A proline in a loop just beyond one of the target's helices marked the site, with side chains from two binder helices gathered around it. The target was a DUF4440 domain-containing protein from Actinomycetes, and the binder a 65-residue minibinder. All structures and binding effects here were computed, and none was measured.

Target: MPDAHGEPAEFVLVEELPADGVLSNPMPAVRQIPLPIALALEPGSTGRVSAMEIPHVEDLADHTADEAAIRAIIADTEQAFNTGDAELFVEHMAANASGVGVTGVELAGRAATLEASRVAFAGPLKGQRARYEVAGITFVRPDVALARKHAWAVDEAGELVDVGHAMTALYVLTKEQGRWWVVARQNTLVG

Starting binder: MITEEDAAALREYFKENPEEYESAKEKVLAHMSSDEPFSDLSGFDENEKKLFNIVASLGYPFYRR

Here is the predicted structure of the unmutated complex.
């Protein structure tokens, strides 16, 4: 387990957001935080202690179309899995996209994933069926999204089959020239 | 890590050796349906390990027999 528990060194070192009880936070349609007066202090002075605010990272633009496109990407991967369609399975992957499976082994790139899908769909995954559900999508930048997916085994009628586990995945997607691409996928076994 | 070259070589190997492919497929599915830890591949040769890890990377939930 990597310890990404960062030292709060930047917390000890000055961050410059002073207390702002006087400037109320109006909430019409834009979240603006007024620049604090402390930012106007003399350059090079570090004699004060400031508190760093933990950000709420979410792009607030209208992402209705982006969300629909990302849900369609997940639906295409479900269809590809259920029909053994290796080309469709990688249709939305960036060239350098990586996928890490439940054993921690990486498929390095779209082309690797395509070749791997051809092997797997012709044999061990042939006839296997899954249901995918998007559990949520967060836009952390106008052009960067995180999508969470749940997956379960189903039979030919689409009814859940208890195989002793389910799966979740985190997808990282970027929008390039108007189209969303998967750049990373991490799977976790649940159950 | 499995590269394009690794996956392509495995695909060609199994195309040329269909009995090995069928045996590897059965072994992978049996292991995934068992109570054995996924990481315990001690009875697997190198191509069987690659196939297992490819399926574990791509496959979402495996149907029990």
């Amino acid at each position: 387990m990597p310890d990404a528990h960062g030292e709060p060194a930047e917390f000890v070192l000055v961050e410059e957001l002073p207390a702002d009880g006087v400037l109320s936070n109006p909430m019409p349609a834009v979240r603006q935080i007024p620049l604090p007066i402390a930012l106007a202090l003399e350059p090079g002075s570090t004699g004060r202690v400031s508190a760093m605010e933990i950000p709420h990272v979410e792009d607030l633009a209208d992402h209705t179309a982006d969300e629909a496109a990302i849900r369609a990407i997940i639906a295409d991967t479900e269809q590809a899995f259920n029909t053994g369609d290796a080309e469709l399975f990688v249709e939305h992957m960036a060239a350098n996209a990586s996928g890490v499976g439940v054993t921690g082994v990486e498929l390095a790139g779209r082309a690797a994933t395509l070749e791997a899908s051809r092997v797997a769909f012709a044999g061990p995954l042939k006839g296997q069926r899954a249901r995918y559900e998007v559990a949520g999508i967060t836009f952390v930048r106008p052009d960067v999204a995180l999508a969470r997916k749940h997956a379960w085994a189903v039979d030919e009628a689409g009814e859940l089959v208890d195989v002793g586990h389910a799966m979740t995945a985190l997808y990282v997607l970027t929008k390039e020239q108007g189209r969303w691409w998967v750049v990373a996928r991490q799977n976790t076994l649940v159950g | 890590m499995i590269t394009e070259e690794d996956a392509a070589a495995l695909r060609e190997y199994f195309k040329e050796n269909p009995e090995e492919y069928e045996s590897a497929k059965e072994k992978v599915l049996a292991h995934m349906s068992s109570d054995e830890p996924f990481s315990d591949l001690s009875g697997f040769d190198e191509n069987e390990k690659k196939l297992f890890n490819i399926v574990a990377s791509l496959g979402y939930p495996f149907y029990r027999r």

Below, residues numbered up to 65 are the binder's, and higher numbers are the target's. The binder's N-terminus paired with the strand at E106 and A108, its first helix lay along E115 to V119, and its other two helices met the proline, P124. Its tail ran across the sheet near M167.

The first step combined L10->F and R64->D. L10, in the first helix, only grazed V119, while R64 in the tail lay against V163 and hydrogen-bonded to its backbone. There was reason to expect weaker binding, so the start remained the working design. F10 reached V119, but D64 made no steady contact. Either the added bulk or the charge reversal could have been responsible.

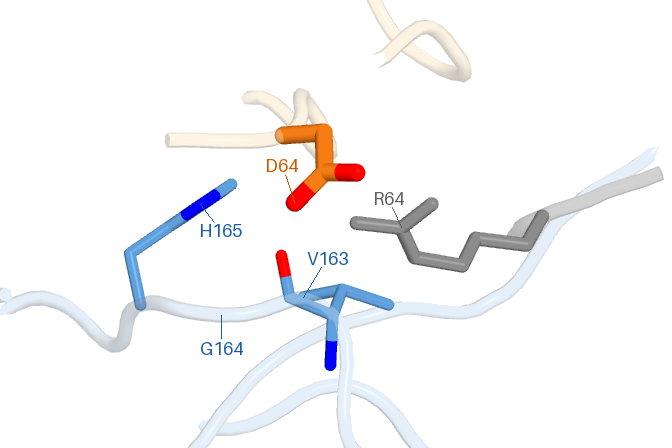
R64->D near target V163, G164 and H165, with the old binder laid onto the new pose (old side chain gray, new orange, target residues blue). These views use one predicted model apiece and draw its polar contacts as dashes; only those that persist from model to model count as bonds in the text.

Next came I2->L, A8->N and L58->W. I2 covered V105 and L107 within the strand pairing, A8 touched E115, and L58, in the third helix, sat among F89, L107, A116 and S117. With these applied, predicted binding went down sharply, and they were dropped. L2 and N8 kept the old contacts, but W58 traded L107 and A116 for A120 and L125, and Y21 lost its packing on A122 and G123. The indole may have been too large for the leucine's pocket.

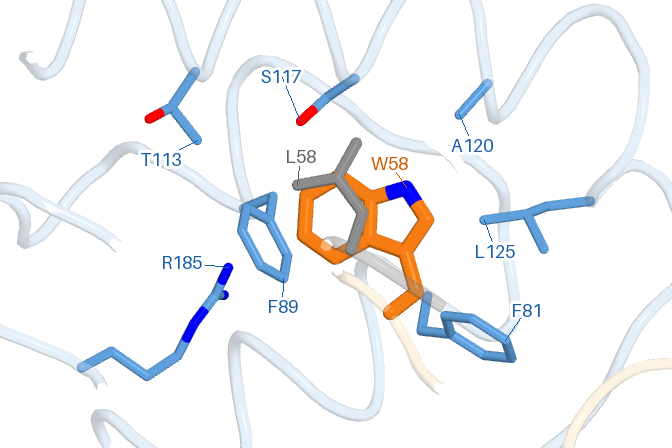
L58->W among target F81, F89, T113, S117, A120, L125 and R185.

The following step tried I54->K, A56->S and P61->D. In the third helix, I54 rested on A116 and A56 skimmed G101 to T103; P61 brushed Q128, A153, V163 and H165. The modelled binder engaged the target far less readily and was set aside. It had no reliable pose, so no new contacts could be read, though putting charges against largely nonpolar surface was a plausible cause.

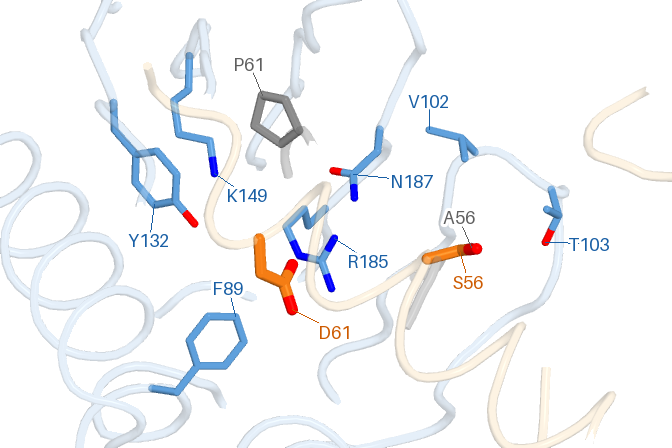
P61->D and A56->S laid onto the earlier design's pose, with target F89, V102, T103, Y132, K149, R185 and N187.

Then came S57->A, Y60->P and F62->A. S57 touched L107 and hydrogen-bonded through its backbone to R185 and N187, Y60 lay on M167, and F62 hardly met the target. Computed engagement improved, and this became the working design. A57 kept L107 and the N187 bond, P60 reached F81 and A130 as well as M167, and A62 stayed peripheral. V28 also settled on P124, and F52 on T103. Proline may have stiffened the tail in a useful shape, although the three mutations shared the credit.

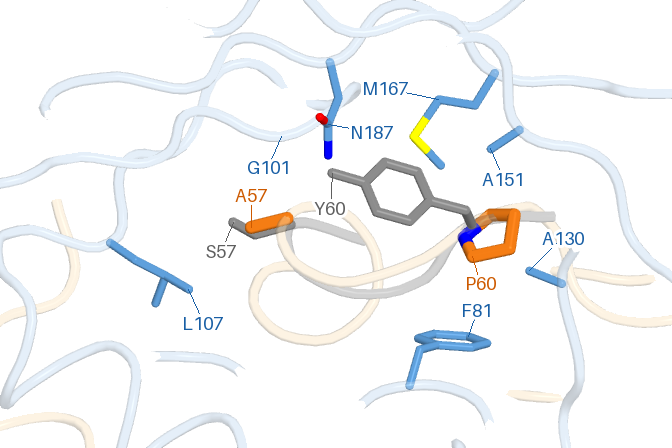
Y60->P and S57->A with target F81, G101, L107, A130, A151, M167 and N187.

K25->T and R64->L followed. K25, in the second helix, lay over G123 and P124, and R64 still held V163. When both were introduced, predicted binding improved, and they were carried forward. T25 covered the same residues, L64 had no persistent contact, and A56 gained a backbone hydrogen bond with V102. A shorter, uncharged side chain may have suited the proline loop. Since the V163 contact was dispensable here, its loss alone probably did not explain the first step.

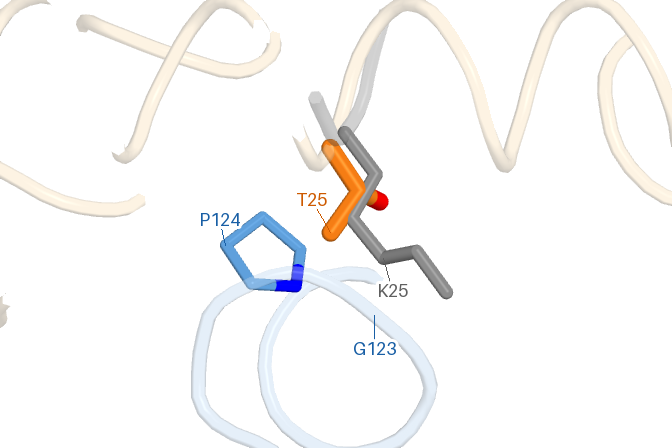
K25->T beside target G123 and P124.

The next step brought F14->Y, Y21->H, L29->I and P61->F. F14 grazed V119, Y21 touched A122 and G123 and bonded to the backbone of V119 and G123, L29 met P124, and P61 now lay on A130, W152 and A153. There was reason to expect stronger binding, and all four entered the working design. Y14 and I29 changed little, while H21 kept the V119 bond and added packing there. F61 extended the proline's contacts to F81, A151, H165 and M167, and P60 gained a backbone bond to H165. An aromatic ring filling this hydrophobic patch was the likeliest contributor, though it was not tested alone.

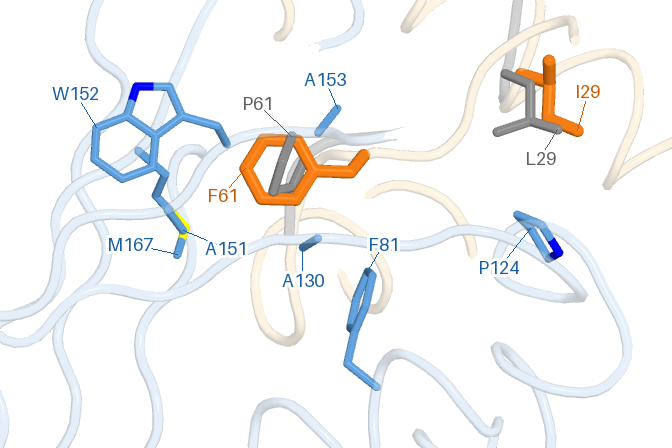
P61->F and L29->I with target F81, P124, A130, A151, W152, A153 and M167.

Then A57->G, P60->E and R65->H were made together. A57 touched L107; P60 by now covered V102, M167 and L189; and R65 hydrogen-bonded to Q128 and the G127 backbone. Predicted binding went down, and the working design stood. G57 lost L107, and E60 and H65 barely reached the target. All three had given up contacts, and glycine may also have loosened the helix.

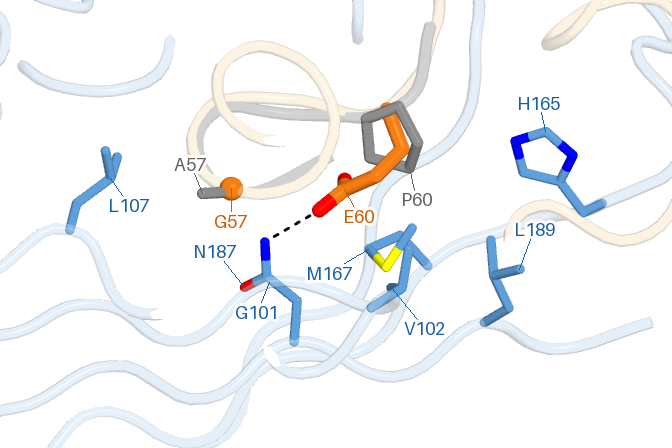
P60->E and A57->G with target G101, V102, L107, H165, M167, N187 and L189.

L51->M came with G59->L. L51 bridged V119 and P124 from the third helix, and G59, just past that helix, skimmed F81 and L125. The modelled binder bound less readily, so neither was kept. L59 made a backbone bond to N187, but M51 lost V119, and H21 lost both V119 and G123. The packing around the proline loop seemed to have slackened.

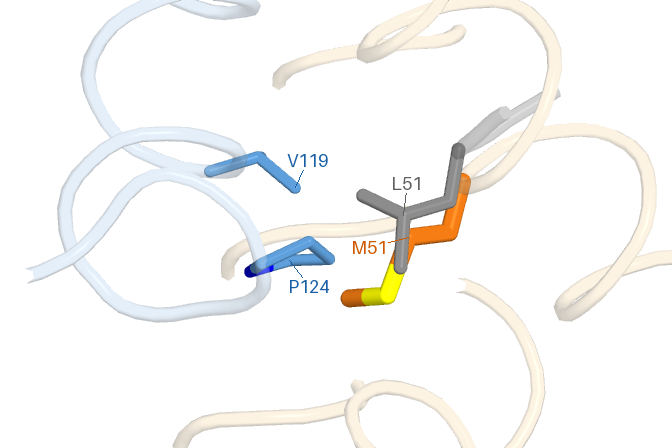
L51->M beside target V119 and P124.

The next pair was L58->E and Y63->W. L58 sat among F89, L107, S117 and L125, while Y63 lay on Q128, A153 and V163. Computed engagement was reduced, and the pair was discarded. E58 hydrogen-bonded to S117 but lost L107 and L125, and W63 lost A153. One hydrogen bond was probably poor payment for placing a carboxylate in a greasy pocket.

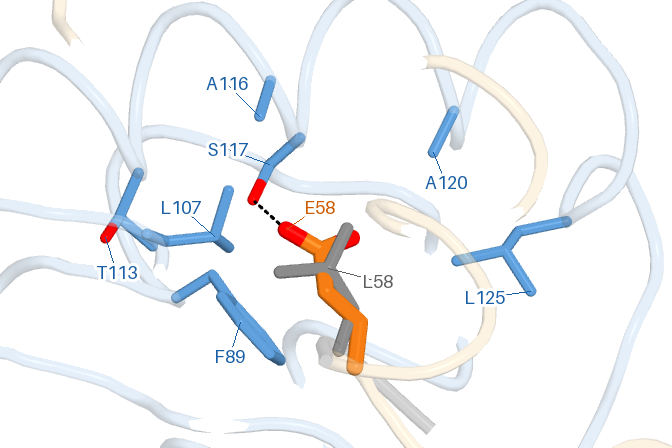
L58->E among target F89, L107, T113, A116, S117, A120 and L125.

Another step combined I2->R, R11->W, L51->I and A62->R. I2 held the edge strand, R11 formed a salt bridge with E115 and lay along R118 and V119, L51 spanned V119 and P124, and A62 touched P124. Once they were introduced, predicted binding declined steeply, and none was retained. I51 kept its partners, and R62 exchanged P124 for a backbone bond to H165. R2 gained a salt bridge with E106 but lost the strand pairing and hydrophobic packing, while W11 gave up the E115 bridge. Those losses at the N-terminal end were the likeliest cause.

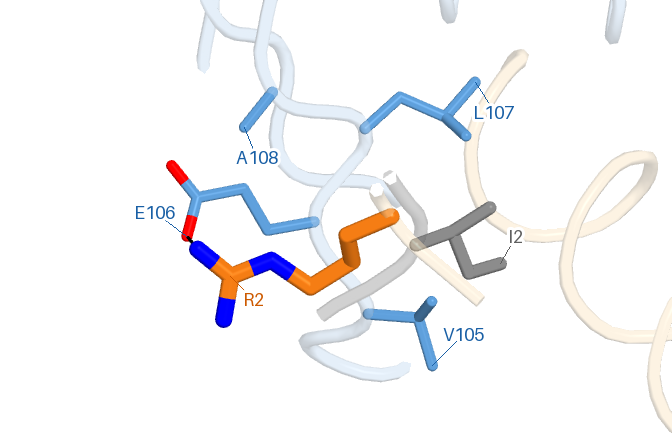
I2->R beside target V105, E106, L107 and A108.

A57->Q and L58->P then altered the end of the third helix, where both residues touched L107 and the leucine also reached F89, S117 and L125. There was reason to expect weaker binding, and the working design was unchanged. Q57 added hydrogen bonds to the backbone of G99, G101 and V105, but P58 left L107 and S117, and H21 slipped off V119 and G123. Proline may have distorted the helix enough to outweigh the new bonds.

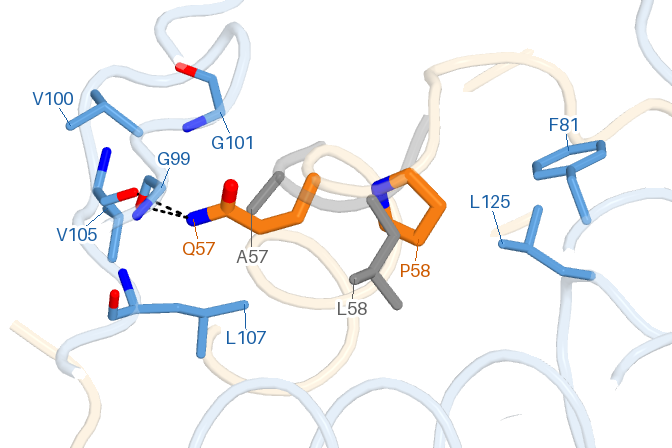
L58->P and A57->Q with target F81, G99, V100, G101, V105, L107 and L125.

P60->E returned alongside Y63->F. The proline covered V102, M167 and L189, and the tyrosine Q128, A153 and V163. With these applied, predicted binding fell, and both were dropped. This time E60 found a salt bridge with K149 and a hydrogen bond to Y132, but left the proline's partners. F63 packed only against V163, keeping its backbone bond to Q128. The new polar contacts apparently could not replace the lost nonpolar ones.

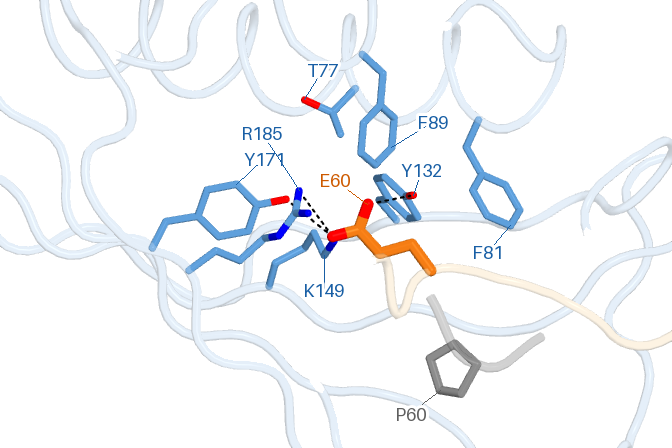
P60->E with target T77, F81, F89, Y132, K149, Y171 and R185, the old binder laid onto the new pose.

Next were I2->M, R11->E, A57->G and A62->Q, at positions that touched V105 and L107, E115 to V119, L107, and P124, respectively. The modelled binder bound far less readily and was not pursued. Q62 gained several hydrogen bonds around Q128, but M2 lost V105, G57 lost L107, and E11 faced E115 with the same charge. Turning a salt bridge into a repulsion probably added to the cost of the thinner packing.

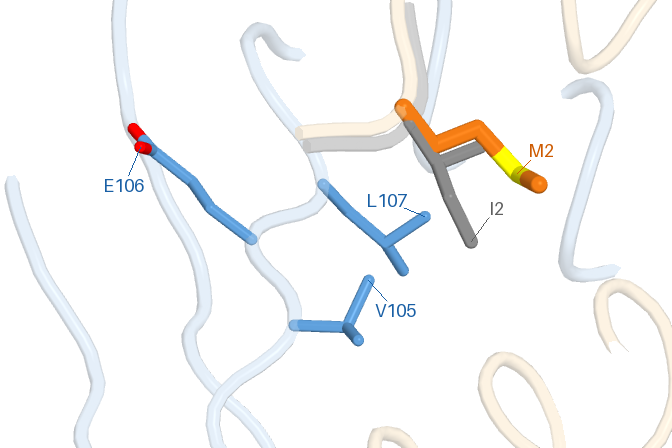
I2->M beside target V105, E106 and L107.

A57->L was paired with Y63->K. The alanine sat against L107, and the tyrosine over Q128, A153 and V163. Computed engagement was lower, so the working design stayed. L57 added G99, V100 and G101, yet L58 lost L107 and F61 lost F81, while K63 packed only on V163. The larger residue at 57 may have displaced its neighbors, though losing the tyrosine could also account for the result.

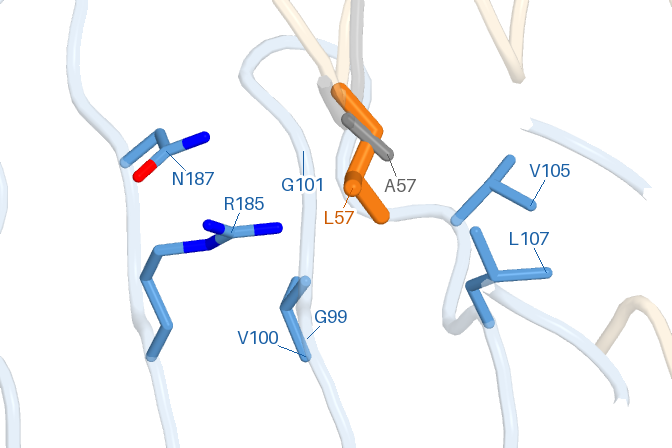
A57->L with target G99, V100, G101, V105, L107, R185 and N187.

R11->N, L51->H and N53->S were then tried. R11 paired with E115, L51 bridged V119 and P124, and N53, in the third helix, hydrogen-bonded to T103 and touched V105. When they were introduced, predicted binding declined markedly, and they were rejected. N11 made only a hydrogen bond to E115, H51 lost V119, and S53 no longer reached T103. Several weakened anchors probably added up.

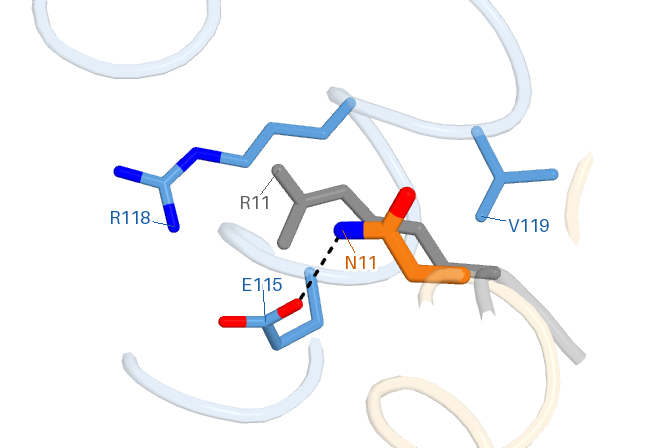
R11->N beside target E115, R118 and V119.

The best design overall was the one from the sixth step, carrying F14->Y, Y21->H, K25->T, L29->I, S57->A, Y60->P, P61->F, F62->A and R64->L. It had a confidently modelled interface and was predicted to bind far better than the start.

Final binder: MITEEDAAALREYYKENPEEHESATEKVIAHMSSDEPFSDLSGFDENEKKLFNIVAALGPFAYLR

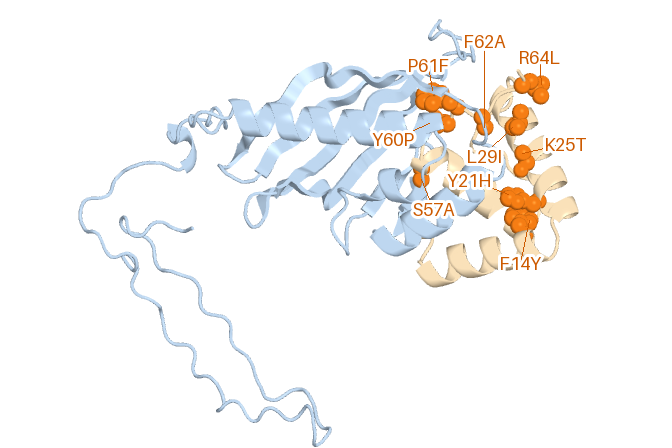
The final complex, with the target pale blue, the binder pale orange and side chains that differ from the start as orange spheres.

Because mutations always came in groups, the preferences at single positions remained inferences. The predictions favored isoleucine at 2 over V105 and L107, with the strand pairing intact, and arginine at 11 opposite E115. Every variant altering either fared much worse, even one whose leucine at 2 kept the same contacts. Around V119 and P124, they favored H21 and compact, uncharged side chains at 25, 28, 29 and 51, with N53 nearby bonding to T103.

At the center, they favored alanine at 57 and leucine at 58, between F89, L107 and L125. The tail did best with proline at 60, phenylalanine at 61 on the patch from F81 to M167, and tyrosine at 63, while 64 needed no contact. They disfavored charges at 54, 58, 60 and 61, glycine or bulk at 57, tryptophan or proline at 58, and new hydrogen bonds or salt bridges gained at the expense of hydrophobic packing.